The target is an ANTAR domain-containing protein from Kocuria.

Target sequence: MESEVSSMELTTAIAHVQRMLLDAPAATAAVAQLAEVARDLIPMATGAGVTLVDEHGRPRTTAATDPAVEALDRLQYELGQGPCLTAWDTVSMQRVDDTAEDTRWPDWAKAAVATGLGSVLSTPLVFRGQEVGAIKVYASGPHAFTEHEEHLLDLLAGAAATLLGAAQEPGEIHRLSTSLTSALADRQVILIAVGILMERHQIDREAAHRLLLAETRRRKMPVIVLAACVAGHADDPRL

Starting minibinder sequence: MSSAERRRALRRRARRIILILANILLYLLRIAIKEARKQGPDALEEVLEAFQEITEIVVDEVEEEIEDEEERWRRRRR

Co-folded model of the target and the binder:
Amino acid sequence: MESEVSSMELTTAIAHVQRMLLDAPAATAAVAQLAEVARDLIPMATGAGVTLVDEHGRPRTTAATDPAVEALDRLQYELGQGPCLTAWDTVSMQRVDDTAEDTRWPDWAKAAVATGLGSVLSTPLVFRGQEVGAIKVYASGPHAFTEHEEHLLDLLAGAAATLLGAAQEPGEIHRLSTSLTSALADRQVILIAVGILMERHQIDREAAHRLLLAETRRRKMPVIVLAACVAGHADDPRL
Amino acid sequence: MSSAERRRALRRRARRIILILANILLYLLRIAIKEARKQGPDALEEVLEAFQEITEIVVDEVEEEIEDEEERWRRRRR
């Protein structure tokens, strides 16, 4: 599957995105693409919607795969009730197995039935502990979504929240280092630096790794700082 | 230009870069999902997990570059 993305596909993707960005702000385009990804990810989904919110929970950027989803999403905010708002309020995924039987949001559910939407999944987008939006998927029939679809949507939401949350400036959120997230990122940067040192000095991977570690001790700096310098400052002659 | 104005400009550039990359990554993810669905649910999960790892690397690299630029600016001002 990693072999299914060729350089031609990457070139095509870049050209497509350049075209989209001429027609829409980058945030609007990304949110619209995320809605399409969510619909494609879940076979039973007939539609999807994505909303990014400000620090007060008010919609800032919204997109949907079709007008019916957009209208129903707008109705949630007008009514002050619905699975997307509850997912945001509780920081938890909300599943509606049958809109005709669900009693939690009676005015919204009535509209969903009238629209022909029988089941819903809605999950918050959470970036570094801050809610930045929500994804929701809809299906025409009841009971379309199981724990498997919840898991897939949750994985997508985590990654999407990282990308879209990092692009926001809600309430001047300050970046906090976490040991786990930093460790994973550190490993990737270190591997890049090792690869650069392998090529620069014509040595194998183990020798390049030892060189990097020896240099960190000599310079009295963390290995990740030196690795980032090697990866970001490719013309530094020190190594 | 003031220190605060420079920081805002750097963060604005970082946001733009992240959003451009997000559009590219989401487009590629659509393609990858279509291929992975042919192979089964395990392949879908693997694609999504790889996507999450890539997004974290991209965001961390962009943010680290902004922090490095701010640090270099501070040293020159001192």

All structures and effects on binding described here come from computational prediction, not from measurement.

## Variant 1: I57A and E61I

With I57A and E61I, predicted affinity improves over that of the starting design. Both positions lie in the binder's second helix, and neither makes steady contact with the target before or after replacement. Elsewhere, the salt bridge between binder D60 and target R128 is lost. The contacts do not explain the gain, which cannot be assigned to either replacement alone. This variant becomes the reference.

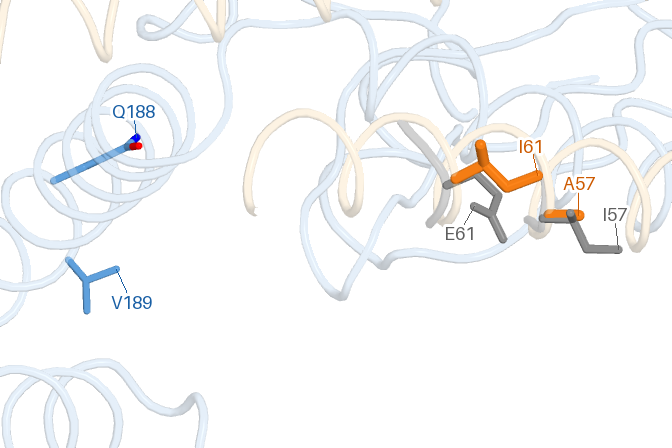
Binder replacements E61I and I57A with target Q188 and V189; in the close-ups, old side chains are gray, new ones orange and target residues blue. Throughout, dashed lines are the polar contacts of just the one model drawn; the text follows the consensus of the predictions, so the two can differ.

## Variant 2: I18M and K34H

Applied to the reference, I18M and K34H are predicted to be neutral for binding. In the binder's first helix, I18 rests against target L163, A166 and A167, whereas methionine reaches only A167. Binder K34 grazes target D40, and histidine has no steady partner. Binder R15 and F51 also lose contact with target A167 and L163, respectively. The interface appears to tolerate this thinner coverage, but the reference is retained.

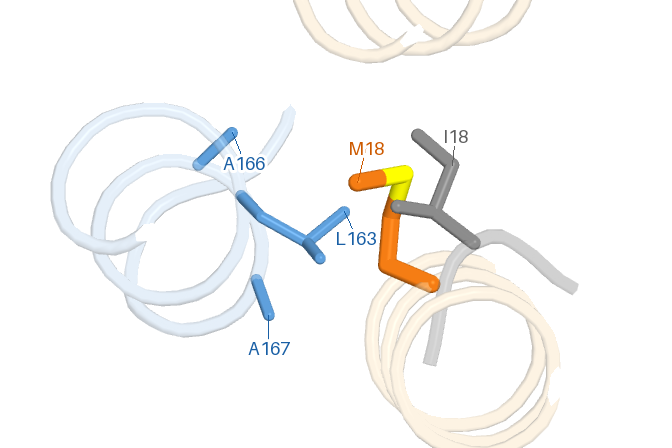
Binder I18M with target L163, A166 and A167.

## Variant 3: R37Y and E56G

The R37Y and E56G variant is expected to bind about as well as the reference. Near the end of the first helix, binder R37 hydrogen-bonds to the backbone of target D40 and touches target P43. Tyrosine keeps the P43 contact and bonds instead to the backbone of target L41, suggesting that a positive charge is dispensable here. Binder position 56, in the second helix, only brushes target T162 as either glutamate or glycine. Neither replacement is kept.

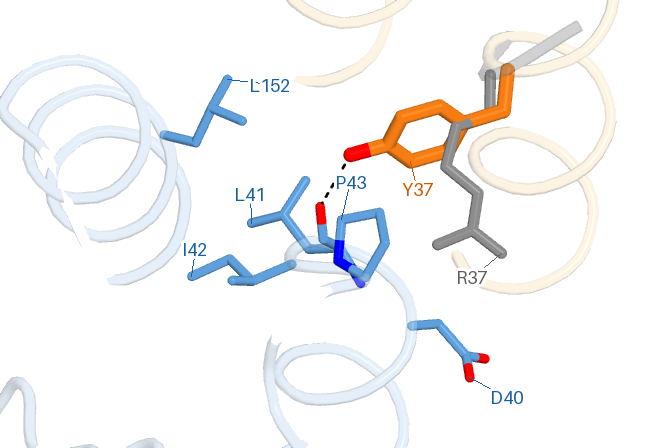
Binder R37Y with target D40, L41, I42, P43 and L152.

## Variant 4: N23I and E35R

The predicted consequence of N23I and E35R is preserved binding. Binder N23, midway along the first helix, contacts target V17, A29 and A30 and hydrogen-bonds to Q33 and the backbones of A26 and A30. Isoleucine gives up these bonds but fits against target V17, L21, A26, A29 and A30, so nonpolar contact may compensate. Binder position 35, previously unengaged, gains a salt bridge to target E9. With no net benefit, the reference stands.

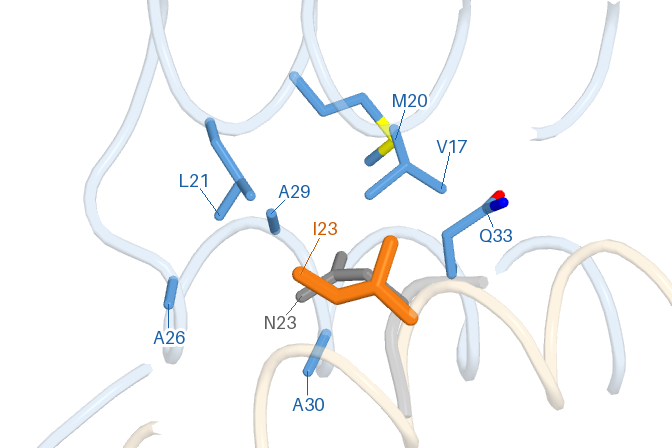
Binder N23I with target V17, M20, L21, A26, A29, A30 and Q33.

## Variant 5: R37H and T55V

Introduced together, R37H and T55V improve predicted binding. Histidine at binder position 37 keeps the contact with target P43 and hydrogen-bonds to the backbones of both D40 and L41, where arginine bonds only to D40. In the second helix, binder V55 meets the same target residues as threonine, T162 and L163. Exchanging a hydroxyl for a methyl group plausibly suits this largely nonpolar surface without adding bulk.

Binder I33 gains contact with target D40, while a few other first-helix contacts lapse. Either replacement could underlie the gain, and both are carried into the new reference.

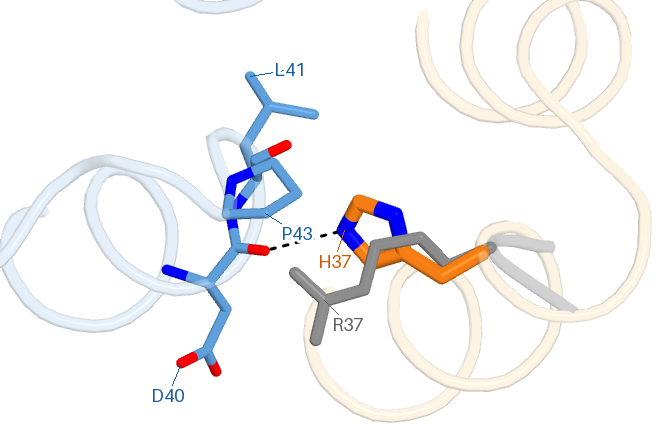
Binder R37H with target D40, L41 and P43.

## Variant 6: N23I and E56D

When the binder is modified by N23I and E56D, its predicted affinity holds steady. Isoleucine again trades the hydrogen bonds of binder N23 for nonpolar contacts, here with target V17, M20, A26, A29 and A30. As in variant 4, binder L26 shifts from target A30 toward V37. Binder D56, like the glutamate it replaces, only skims target T162. The reference is unchanged.

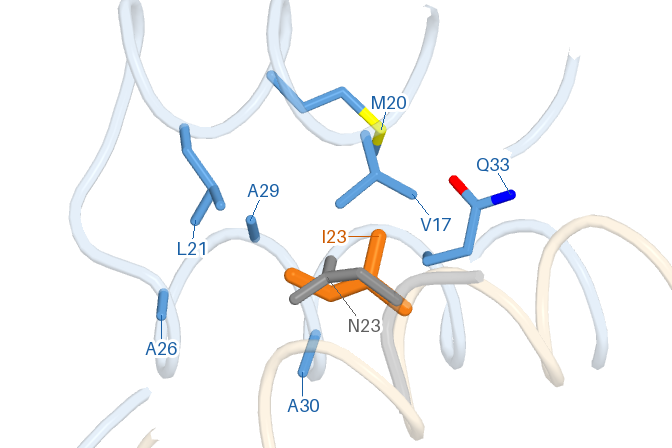
Binder N23I with target V17, M20, L21, A26, A29, A30 and Q33.

## Variant 7: L26F and P41D

With L26F and P41D, predicted affinity declines sharply from the reference. Binder L26, in the first helix, nestles against target A30, Q33 and L34, while binder P41, in the second, lies just within reach of target H148. The variant cannot be placed reliably on the target, so its contacts are unknown. A phenyl ring may be too large for the leucine's site, although a contribution from P41D cannot be excluded. The pair is discarded.

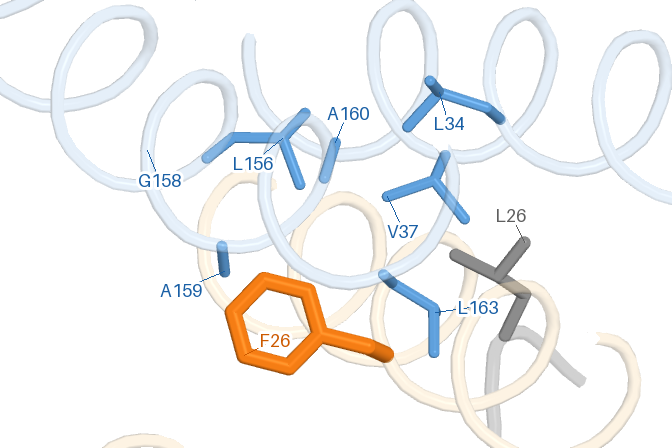
Binder L26F, with the variant laid onto the earlier design's pose, beside target L34, V37, L156, G158, A159, A160 and L163.

## Variant 8: L19D and E56N

Applied to the reference, L19D and E56N are predicted to be detrimental to binding. Binder L19, in the first helix, covers target A26, A27 and A167, whereas aspartate only grazes P25, A27 and A167. A short, charged side chain is a poor match for these alanines and is the likelier cause, since binder position 56 keeps its marginal contact with target T162. Binder N23 and L28 also lose target V17 and A13, respectively. The reference is retained.

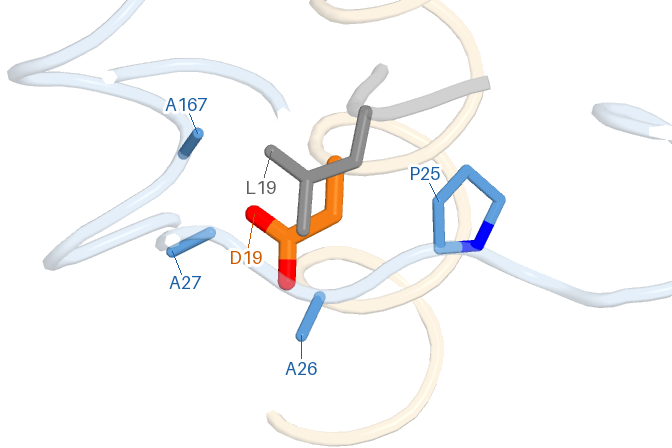
Binder L19D with target P25, A26, A27 and A167.

## Variant 9: R7Y and A22R

The R7Y and A22R variant is expected to be far less able to bind the target. Both positions are in the binder's first helix, where residue 7 has no steady partner in either form. Binder A22 sits against target L163, and arginine contacts both L163 and A30. However, binder L19 loses target A26 and A27, and binder N23 loses target V17. The long, charged side chain probably crowds its neighbors out of position. Neither replacement is kept.

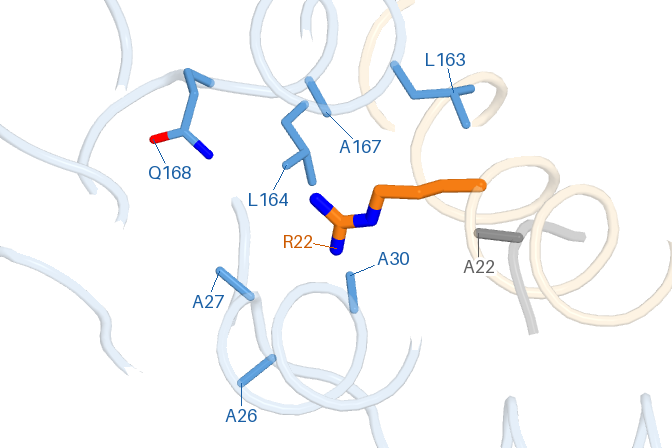
Binder A22R with target A26, A27, A30, L163, L164, A167 and Q168.

## Variant 10: E56I and E67L

The predicted consequence of E56I and E67L, both in the second helix, is essentially unchanged binding. Binder position 56 exchanges faint contact with target T162 for faint contact with L184 and R187, and the previously unengaged position 67 just reaches target S177. Binder E45 and E49 gain salt bridges to target R205, although E45 also approaches the like-charged target E206. These contacts bring no net advantage, and the reference stands.

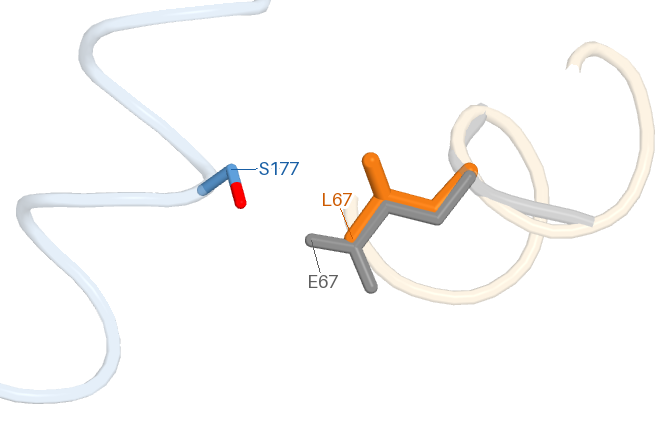
Binder E67L with target S177, the old binder laid onto the new pose.

## Variant 11: N23D and E56K

Introduced together, N23D and E56K are a setback for predicted binding. Aspartate at binder position 23 still hydrogen-bonds to target Q33, but loses the backbone bonds to A26 and A30 and lies against M20 and P25 instead. It lacks both asparagine's amide donor and isoleucine's nonpolar surface, which may explain why the site accepts those two more readily. Binder K56 makes no steady contact, and its share of the effect is not isolated. The pair is discarded.

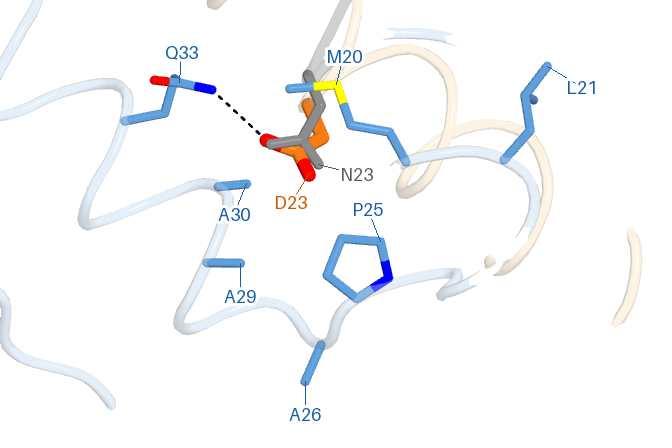
Binder N23D with target M20, L21, P25, A26, A29, A30 and Q33.

## Variant 12: I24D and H37V

When the binder is modified by I24D and H37V, its predicted affinity falls steeply. In the first helix, binder I24 leans on target V17, a contact that aspartate loses. Binder V37 only brushes target D40, and its side chain cannot form the hydrogen bonds that arginine, tyrosine and histidine offer to the target backbone. The binder shifts on the target, and its Y27 leaves target A13 and H16. Either replacement could be responsible, and neither is kept.

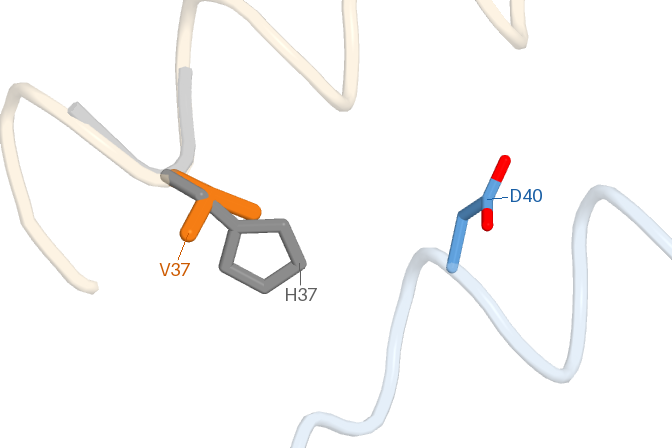
Binder H37V with target D40, the old binder laid onto the new pose.

## Variant 13: L26A and V59A

With L26A and V59A, predicted affinity drops far below the reference. In the reference, binder L26 contacts target A30, Q33 and L34, and binder V59, in the second helix, contacts target A166. No dependable binding arrangement emerges for the variant. Shortening both side chains presumably removes nonpolar contact from both helices at once, though their separate contributions are unknown. The reference is retained.

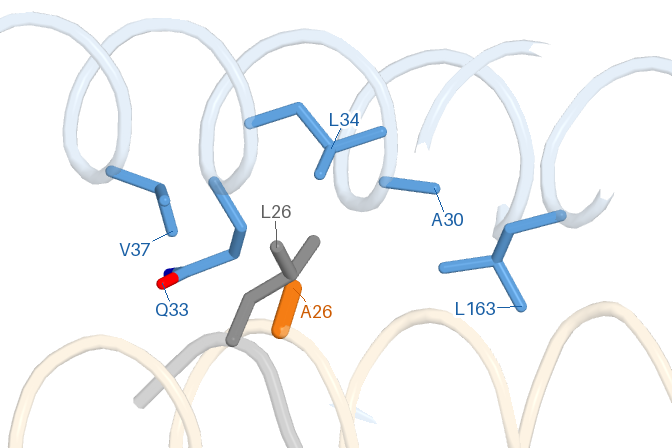
Binder L26A with target A30, Q33, L34, V37 and L163.

## Variant 14: I18F and V55Y

Applied to the reference, I18F and V55Y are predicted to be strongly detrimental to binding. Binder position 18 moves from target A166 and A167 to L163 and A166. Binder Y55 keeps valine's partners, target T162 and L163, but binder V59 loses target A166. Two aromatic rings converging on target L163 may overfill a region that accommodates smaller side chains, although the contacts alone do not account for so large a loss. The pair is discarded.

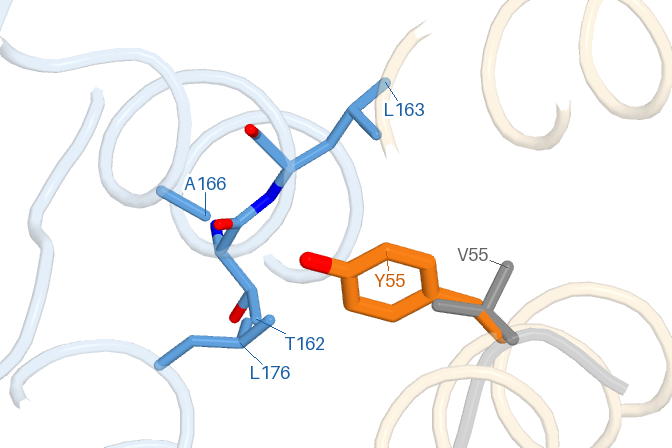
Binder V55Y with target T162, L163, A166 and L176, the old binder laid onto the new pose.

## Variant 15: L26E and E56L

The L26E and E56L variant is expected to bind far less well than the reference. Its position on the target is too uncertain for contacts to be assigned. Glutamate at binder position 26 would bring a charge against target A30 and L34, where leucine supplies a nonpolar surface. L26E is the more probable cause, because binder E56 only skims target T162 and variants with glycine, aspartate or isoleucine there are neutral. The reference stands.

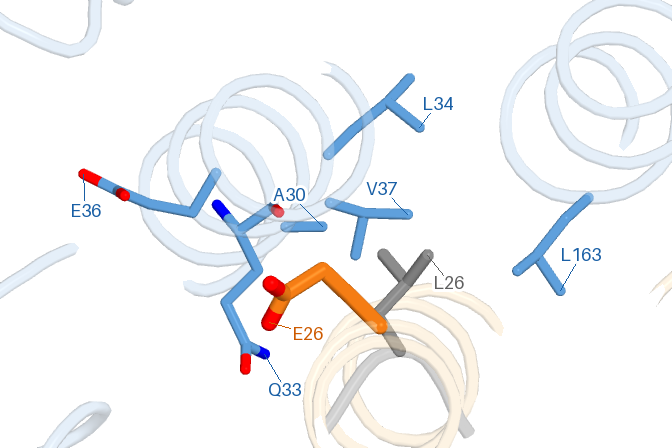
Binder L26E, with the variant laid onto the earlier design's pose, beside target A30, Q33, L34, E36, V37 and L163.

## Variant 16: I24L and E63F

The predicted consequence of I24L and E63F is preserved binding. Leucine at binder position 24 keeps isoleucine's contact with target V17 and adds A13 and I14, consistent with a site that prefers nonpolar side chains. In the second helix, binder E63 gives up its salt bridge to target R128, and phenylalanine only grazes target A166. The effects may offset each other, or both may be small. Neither replacement is kept.

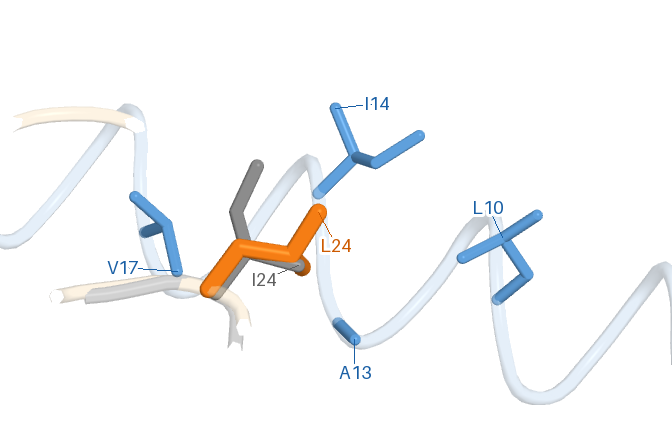
Binder I24L with target L10, A13, I14 and V17.

## Final design and target preferences

The best design by prediction is variant 5, which carries R37H, T55V, I57A and E61I.

Final sequence: MSSAERRRALRRRARRIILILANILLYLLRIAIKEAHKQGPDALEEVLEAFQEIVEAVVDIVEEEIEDEEERWRRRRR

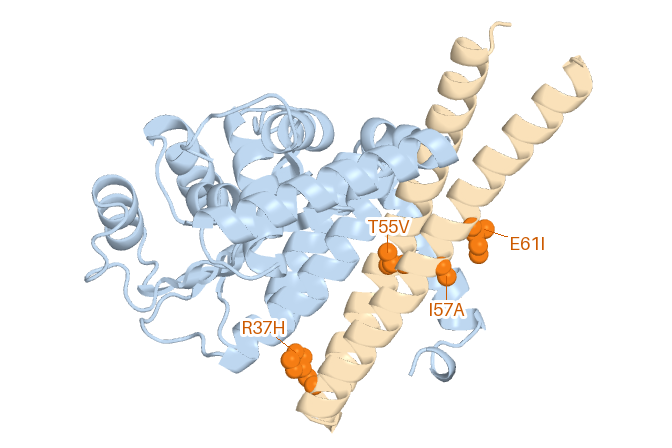
The whole final complex, with the target in pale blue, the binder in pale orange and side chains that differ from the start as orange spheres.

The predictions favor a closely fitted, mostly nonpolar interface, although paired replacements make preferences at single positions inferential. In the binder's first helix, they favor leucine at 26 against target A30, Q33 and L34, leucine at 19 over target A26, A27 and A167, and a small residue at 22 beside target L163. Binder position 24 accepts isoleucine or leucine against target V17, and position 18 accepts isoleucine or methionine. In the second helix, the best design places valines at 55 and 59 along target T162, L163 and A166. Binder L44 and L48 cover target L152 but are never varied.

Among polar contacts, the predictions favor a side chain at binder position 37 that can hydrogen-bond to the backbone of target D40 or L41. Binder position 23 can use either asparagine's hydrogen bonds or isoleucine's nonpolar contacts. The salt bridges from binder R30 to target E36 and D40 are present in the final design but untested, while those gained at the periphery bring no evident benefit.

The predictions disfavor variants that place charge at binder positions 19, 22, 23, 24 or 26, enlarge or shorten L26, remove the hydrogen-bonding group at 37, or put aromatic rings at both 18 and 55.